# Designing a minibinder for an archaeal TFIIB cyclin-like domain

An isoleucine lies among the lysines of one target helix, a hydrophobic side chain in largely polar, positively charged surroundings. The target is a transcription factor TFIIB cyclin-like domain-containing protein from a Nitrosopumilales archaeon.

Target sequence: MVIELDIRIPTVDPIKCIARIANQINLNQKIKQKAIKIMNAAIKSALSAGKSPMGLAASTLYLSCLINGCNNMGQTVFAQTAGVTEVTIRNICKNLRNHLDLS

Starting binder, 83 residues: SARLARAEAIRAEFDDLAAEAKRLGARDAMDDVDDALNFLYIIIQSLRAGDFEVFSLDQMEDMLGELERTARRVRRRLRRRRQ

Predicted complex (target, then binder):
Amino acid sequence: MVIELDIRIPTVDPIKCIARIANQINLNQKIKQKAIKIMNAAIKSALSAGKSPMGLAASTLYLSCLINGCNNMGQTVFAQTAGVTEVTIRNICKNLRNHLDLS
Amino acid sequence: SARLARAEAIRAEFDDLAAEAKRLGARDAMDDVDDALNFLYIIIQSLRAGDFEVFSLDQMEDMLGELERTARRVRRRLRRRRQ
Repeated sequence: MVIELDIRIPTVDPIKCIARIANQINLNQKIKQKAIKIMNAAIKSALSAGKSPMGLAASTLYLSCLINGCNNMGQTVFAQTAGVTEVTIRNICKNLRNHLDLS
Repeated sequence: SARLARAEAIRAEFDDLAAEAKRLGARDAMDDVDDALNFLYIIIQSLRAGDFEVFSLDQMEDMLGELERTARRVRRRLRRRRQ
């Protein structure tokens, strides 16, 4: 049975979460692009399941900043902007580092 | 629109490069192509929907230029592997 409803099913898009955080704290385009690359790799590797979309987004942006050499931002800024704890970001970053090649 | 047509042409070029990179087993070229296709998907979807939350129009223009340069770089790399 096919149901055709003109109702948008709300979904949480992690790429839009990255954009919202990055735009709110005015991160440059290269940071945003690298975070999107990390997010896509995490989704492809099934590392996103069971994790907060905002926590994932904040974590990918934090890792992107470290990789691109903008180390003047700590986890606190990303946690506050995303509405998650620093513990959440730390745990997600550890998981991503353990399973992805982030170089 | 002209921007959408440009983005779709660049995607077609990367589809061709992906096929050639796969034939040649060029793993590093495949990474560049996969990244490019992921970004082109976002750009094309955004242009079709008129949704510029992820990338502004100015950011998309910069990205399309970078993607055109990437396509030329990948093509040169694949040409060298064929030799």

That isoleucine is the target's I36. At the start, the binder's helix 2 lies against I36 and K37, the following loop reaches K16, R20 and K32, and helix 3 meets Q29 and Q33. Each round mutates the binder, starting from the running best. All structures and outcomes are computed, and none is measured by experiment.

## 1. D62T

D62, on binder helix 3, only grazes the target's Q29. Does D62T undermine what the starting design does well?

Yes, predicted binding is far worse, and the mutation is dropped. The variant has no reliable modelled pose, and so light a contact does not explain the loss.

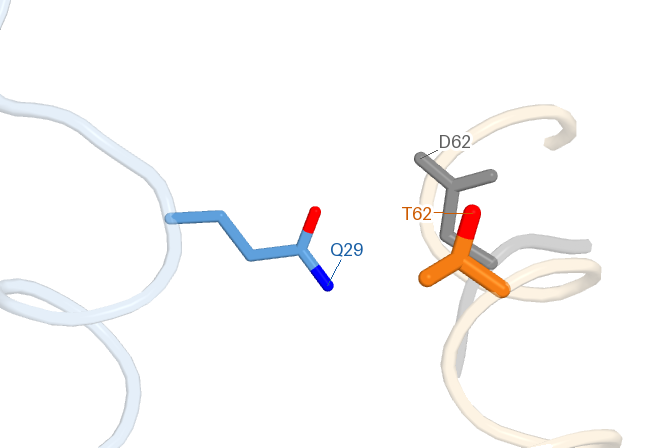
D62T beside Q29, with the old side chain gray, the new one orange and target residues blue. Each close-up shows one of several predicted models, with close polar atoms joined by dashes; some don't hold up in repeat predictions, and the text doesn't count them.

## 2. D31R and F39D

On binder helix 2, D31 has no steady contact, while F39 packs against the target's Q33, I36 and K37. Is it true that D31R with F39D would leave binding unaffected?

No, predicted binding rises, and both are carried forward. R31 makes no steady contact either, and D39 only brushes Q33 and K37. An acid may suit the lysine-rich surface, but neither mutation can be credited alone.

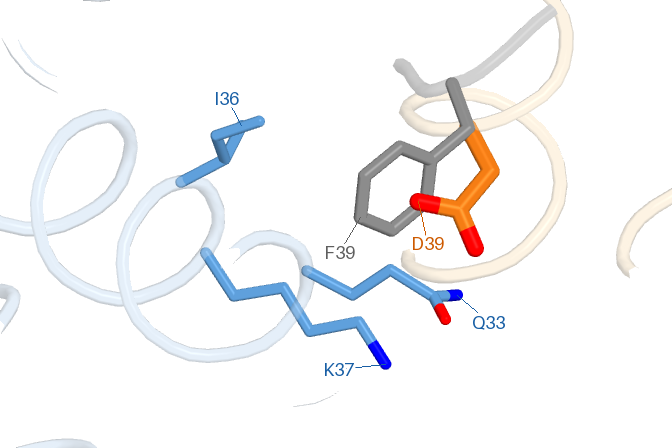
F39D with the target's Q33, I36 and K37.

## 3. E66D

E66, on binder helix 3, forms a salt bridge with the target's K30. Does E66D clear the bar set by the running best?

Yes, it matches it in the prediction, though without a gain E66 stays. The shorter aspartate still pairs with K30, suggesting that charge matters more here than reach.

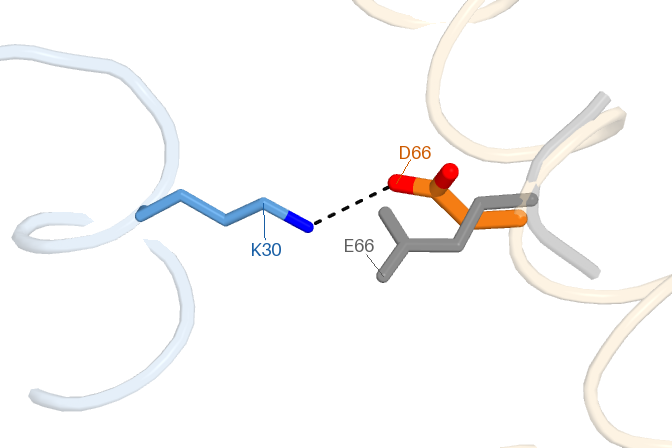
E66D with the target's K30.

## 4. Q59E

Q59, on binder helix 3, rests against the target's Q29 and hydrogen-bonds to K32. Does Q59E undermine the running best?

No, it builds on it in the model and is kept. E59 retains the Q29 contact and forms a salt bridge with K32, while binder D39 gains a hydrogen bond to target Q33. Adding a complementary charge with little change in shape probably explains the gain.

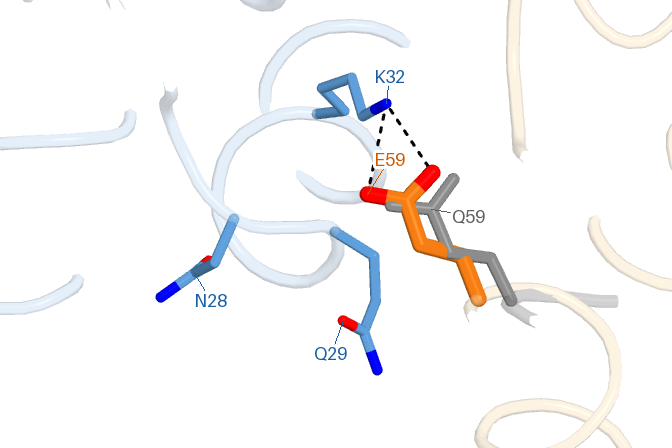
Q59E with the target's N28, Q29 and K32.

## 5. D35S and F55Y

The binder's D35, on helix 2, lies against target K37 in a salt bridge, and its loop residue F55 contacts Q29, K32, Q33 and I36. Would D35S with F55Y leave binding unaffected?

No, predicted binding drops sharply, and both are discarded. No dependable pose emerges. Serine gives up a charge and tyrosine adds a hydroxyl at a closely packed position, so either could be responsible.

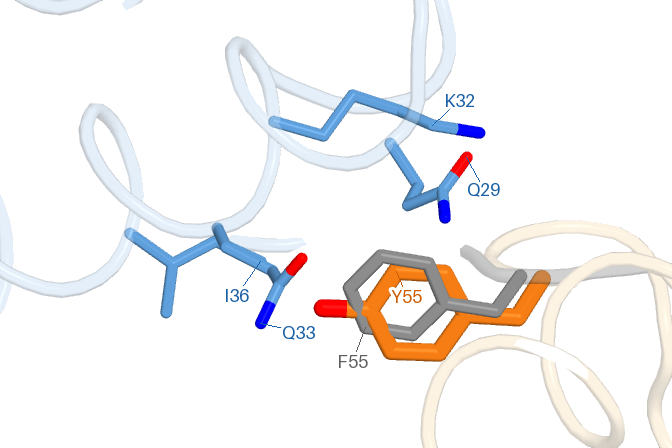
F55Y, laid onto the earlier design's pose, with the target's Q29, K32, Q33 and I36.

## 6. F55I

The binder's F55 ring spreads across the target's Q29, K32, Q33 and I36. We need a binder at least as good as the running best, so does F55I qualify?

No, it falls far short in the prediction, and F55 stays. I55 merely grazes K32. Binder E59 gains a hydrogen bond to Q33, but D39 loses its own, and E53 loses a backbone hydrogen bond to target N23. The smaller, branched side chain apparently cannot fill the ring's place.

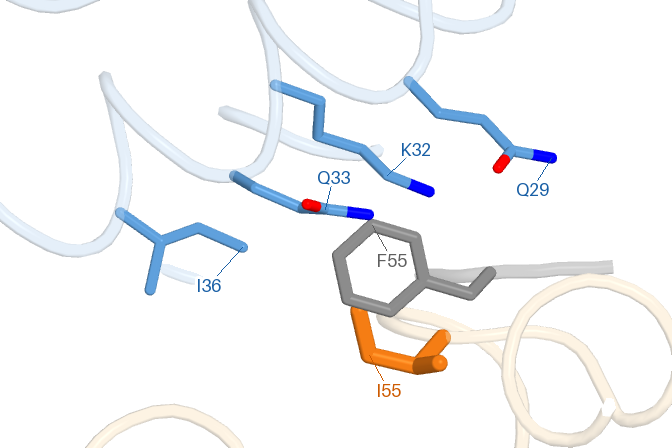
F55I with the target's Q29, K32, Q33 and I36.

## 7. I10L and F52Y

Neither I10, on binder helix 1, nor F52, in the loop, steadily touches the target. Do I10L and F52Y undermine the running best?

No, they improve its predicted binding, and both are kept. Neither new residue makes steady contact, so the interface offers no explanation. An effect on the binder's own fold is possible.

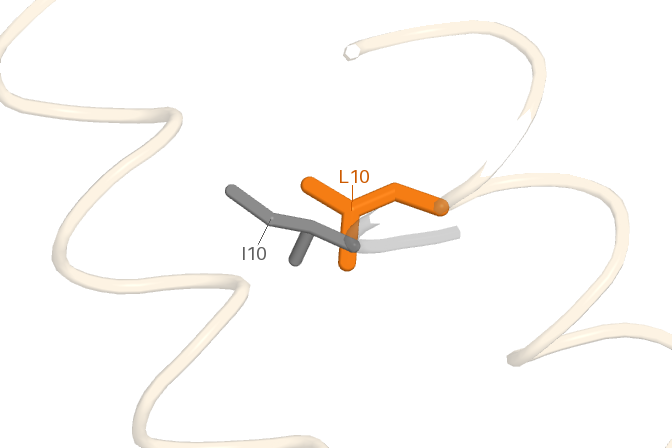
I10L, with no target residue close enough to draw.

## 8. E59R and M63I

On binder helix 3, E59 touches the target's Q29 and pairs with K32, while M63 leans on Q33. Is it true that E59R with M63I would leave binding unaffected?

No, predicted binding falls steeply, and neither is kept. The model finds no convincing pose. Arginine would put a positive charge beside K32, a plausible cause, but the branched isoleucine may also contribute.

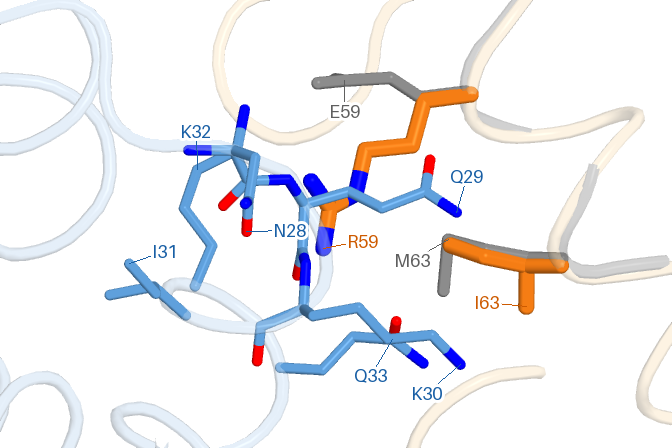
E59R and M63I, laid onto the earlier design's pose, with the target's N28 through Q33.

## 9. K22R

K22, on binder helix 1, makes no lasting target contact. Does K22R meet the standard of the running best?

Yes, it is predicted to match it, and K22 stays. R22 makes no lasting contact either, so a neutral result is unsurprising. Binder D35 picks up a salt bridge with target K37, without evident benefit.

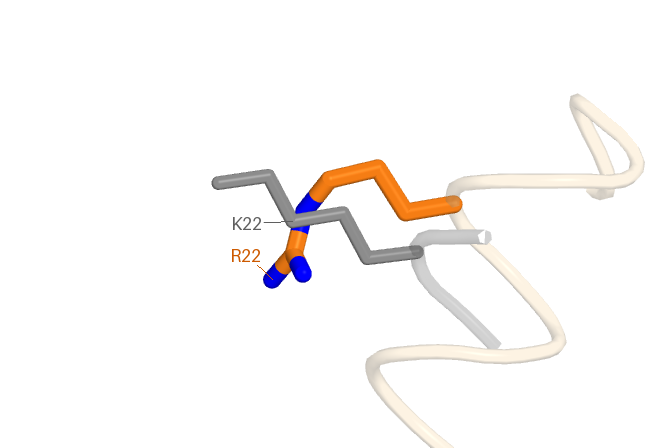
K22R, with no target residue near enough to show.

## 10. E66M

The binder's E66 pairs with the target's K30. Does E66M undermine what the running best does well?

Yes, predicted binding weakens, and E66 stays. Methionine loses the salt bridge and only skims Q29 and Q33. The missing charge is the likely cost, even though binder D35 gains a bridge to K37.

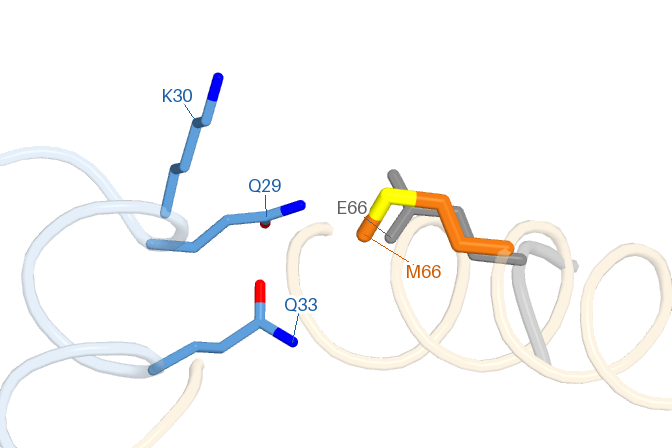
E66M with the target's Q29, K30 and Q33.

## 11. D62T

The binder's D62 still just brushes the target's Q29. Would D62T leave the present running best unaffected?

No, predicted binding rises, and T62 is kept. It touches Q29 just as lightly, but binder M63 now packs against Q29 and D35 bridges to K37. These shifts may help, though they do not explain the reversal from round 1. A mutation's effect can depend on the sequence around it.

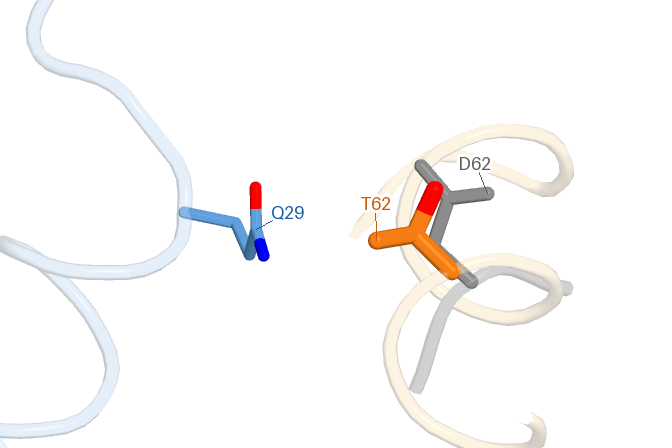
D62T with the target's Q29.

## 12. E53W

E53, in the binder's loop, lies against the target's K16 and R20, forms salt bridges with both, and hydrogen-bonds to N23 through backbone. Does E53W clear the bar?

No, it falls far short in the model and is discarded. Tryptophan keeps the backbone bond and packs against A19 and R20, but both salt bridges vanish. Bulk seems a poor substitute for charge here.

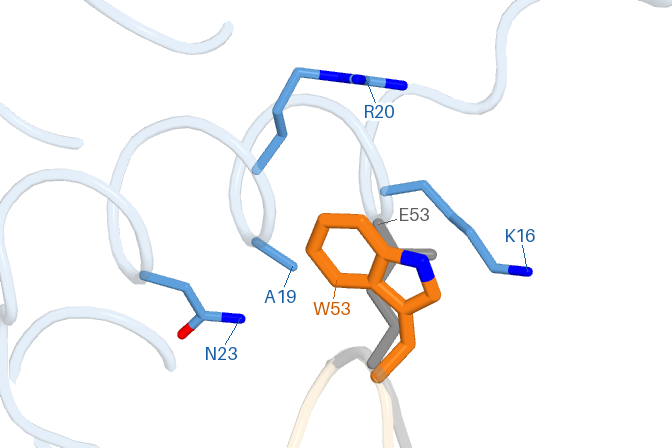
E53W with the target's K16, A19, R20 and N23.

## 13. E66R

The binder's E66 offers a negative charge to the target's K30. Does E66R undermine the running best?

Yes, predicted binding suffers badly, and E66 stays. R66 lies against K30, bringing like charges together. The series suggests electrostatics: either acid serves, neutral methionine is worse, and positive arginine is far worse.

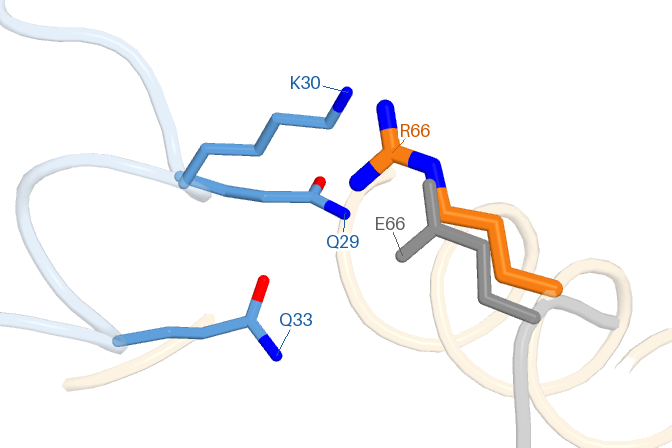
E66R with the target's Q29, K30 and Q33.

## 14. N38L

N38, on binder helix 2, has no steady target contact. Is it true that N38L would leave binding unaffected?

No, predicted binding rises, and L38 is carried forward. Leucine settles against the target's I36, K37 and N40, and the K37 salt bridge passes from binder D35 to D39. Covering hydrophobic surface, including the lysine's carbon chain, probably supplies the gain.

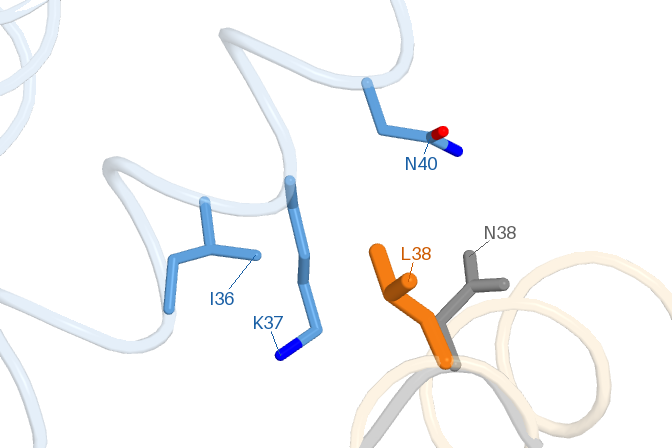
N38L with the target's I36, K37 and N40.

## 15. D35E

The binder's D35 now rests against the target's K37 without a salt bridge. Is D35E at least as good as the running best?

Yes, the two are level in the prediction, and D35 stays. Glutamate makes the same contact, so its extra length appears to add nothing.

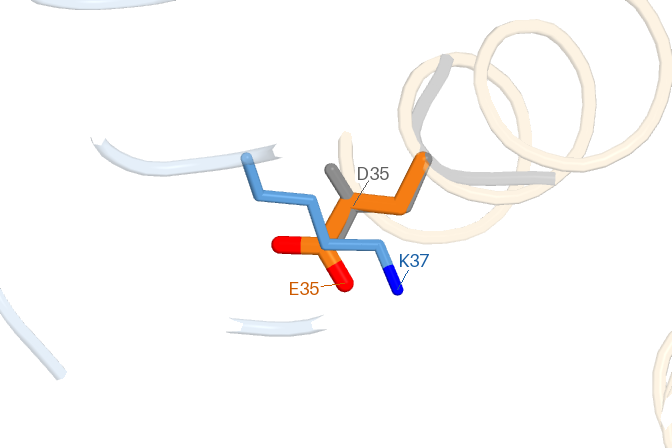
D35E with the target's K37.

## 16. L38I

The binder's L38 contacts the target's I36, K37 and N40. Does L38I undermine that design?

No, it keeps pace in the model, and L38 stays. Isoleucine loses I36 but keeps K37 and N40, suggesting that hydrophobic bulk matters more here than exact shape.

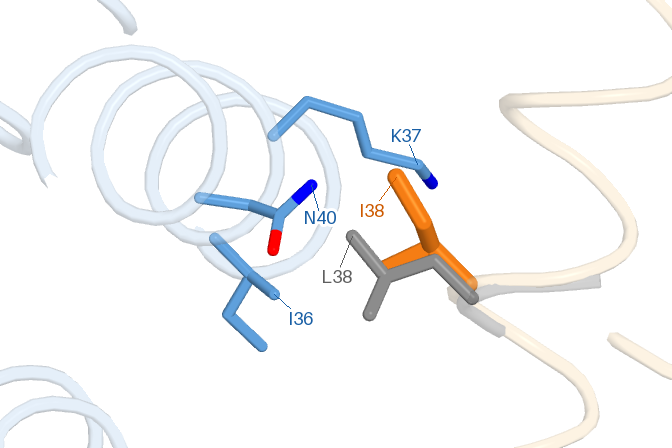
L38I with the target's I36, K37 and N40.

## 17. E59S

The binder's E59 sits against the target's Q29 and pairs with K32. Would E59S leave binding unaffected?

No, predicted binding drops, and E59 stays. Serine touches and hydrogen-bonds to Q29 but loses the salt bridge. The binder's D39 also loses its bond to Q33, E53 its packing with K16, and F55 its packing with K32. The glutamate may help seat the wider interface.

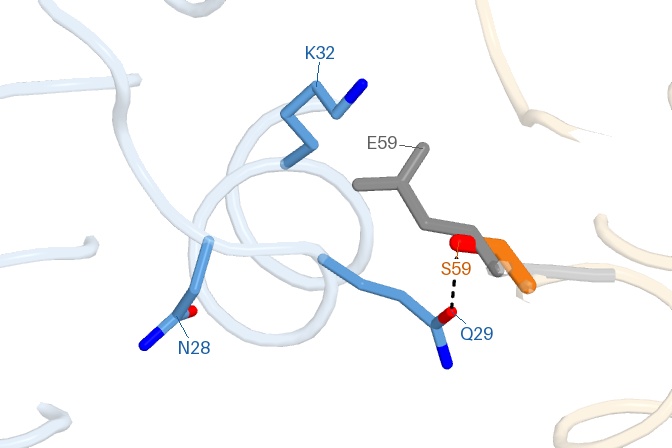
E59S with the target's N28, Q29 and K32.

## What this target wants

The best design, from round 14, carries I10L, D31R, N38L, F39D, F52Y, Q59E and D62T. It has a confidently modelled interface and far better predicted binding than the start.

Final sequence: SARLARAEALRAEFDDLAAEAKRLGARDAMRDVDDALLDLYIIIQSLRAGDYEVFSLDEMETMLGELERTARRVRRRLRRRRQ

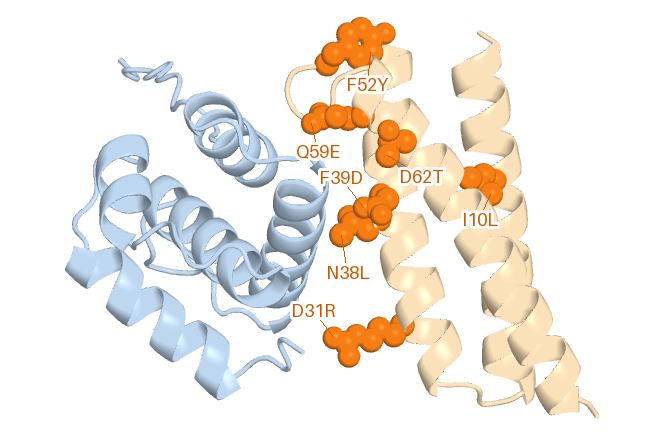
The final complex, with the target pale blue, the binder pale orange and side chains that differ from the start as orange spheres.

The predictions favor acids facing the target's positive charges: binder E53 at K16 and R20, E59 at K32, and either acid at position 66, near K30, although that bridge is not among the final model's main contacts. Binder D51 also pairs with K16, D39 with K37, and R31 with the target's D101, but none is tested alone.

They also favor hydrophobic packing around the target's I36, with phenylalanine at binder position 55 and leucine or isoleucine at 38. The binder's I42 adds contact with I36, V54 covers I15, K16 and A19, and M63 meets Q29 and Q33.

The predictions argue against replacing the ring at 55 with a smaller branched side chain, trading the acids at 53, 59 or 66 for neutral residues, and placing a positive charge beside the target's K30.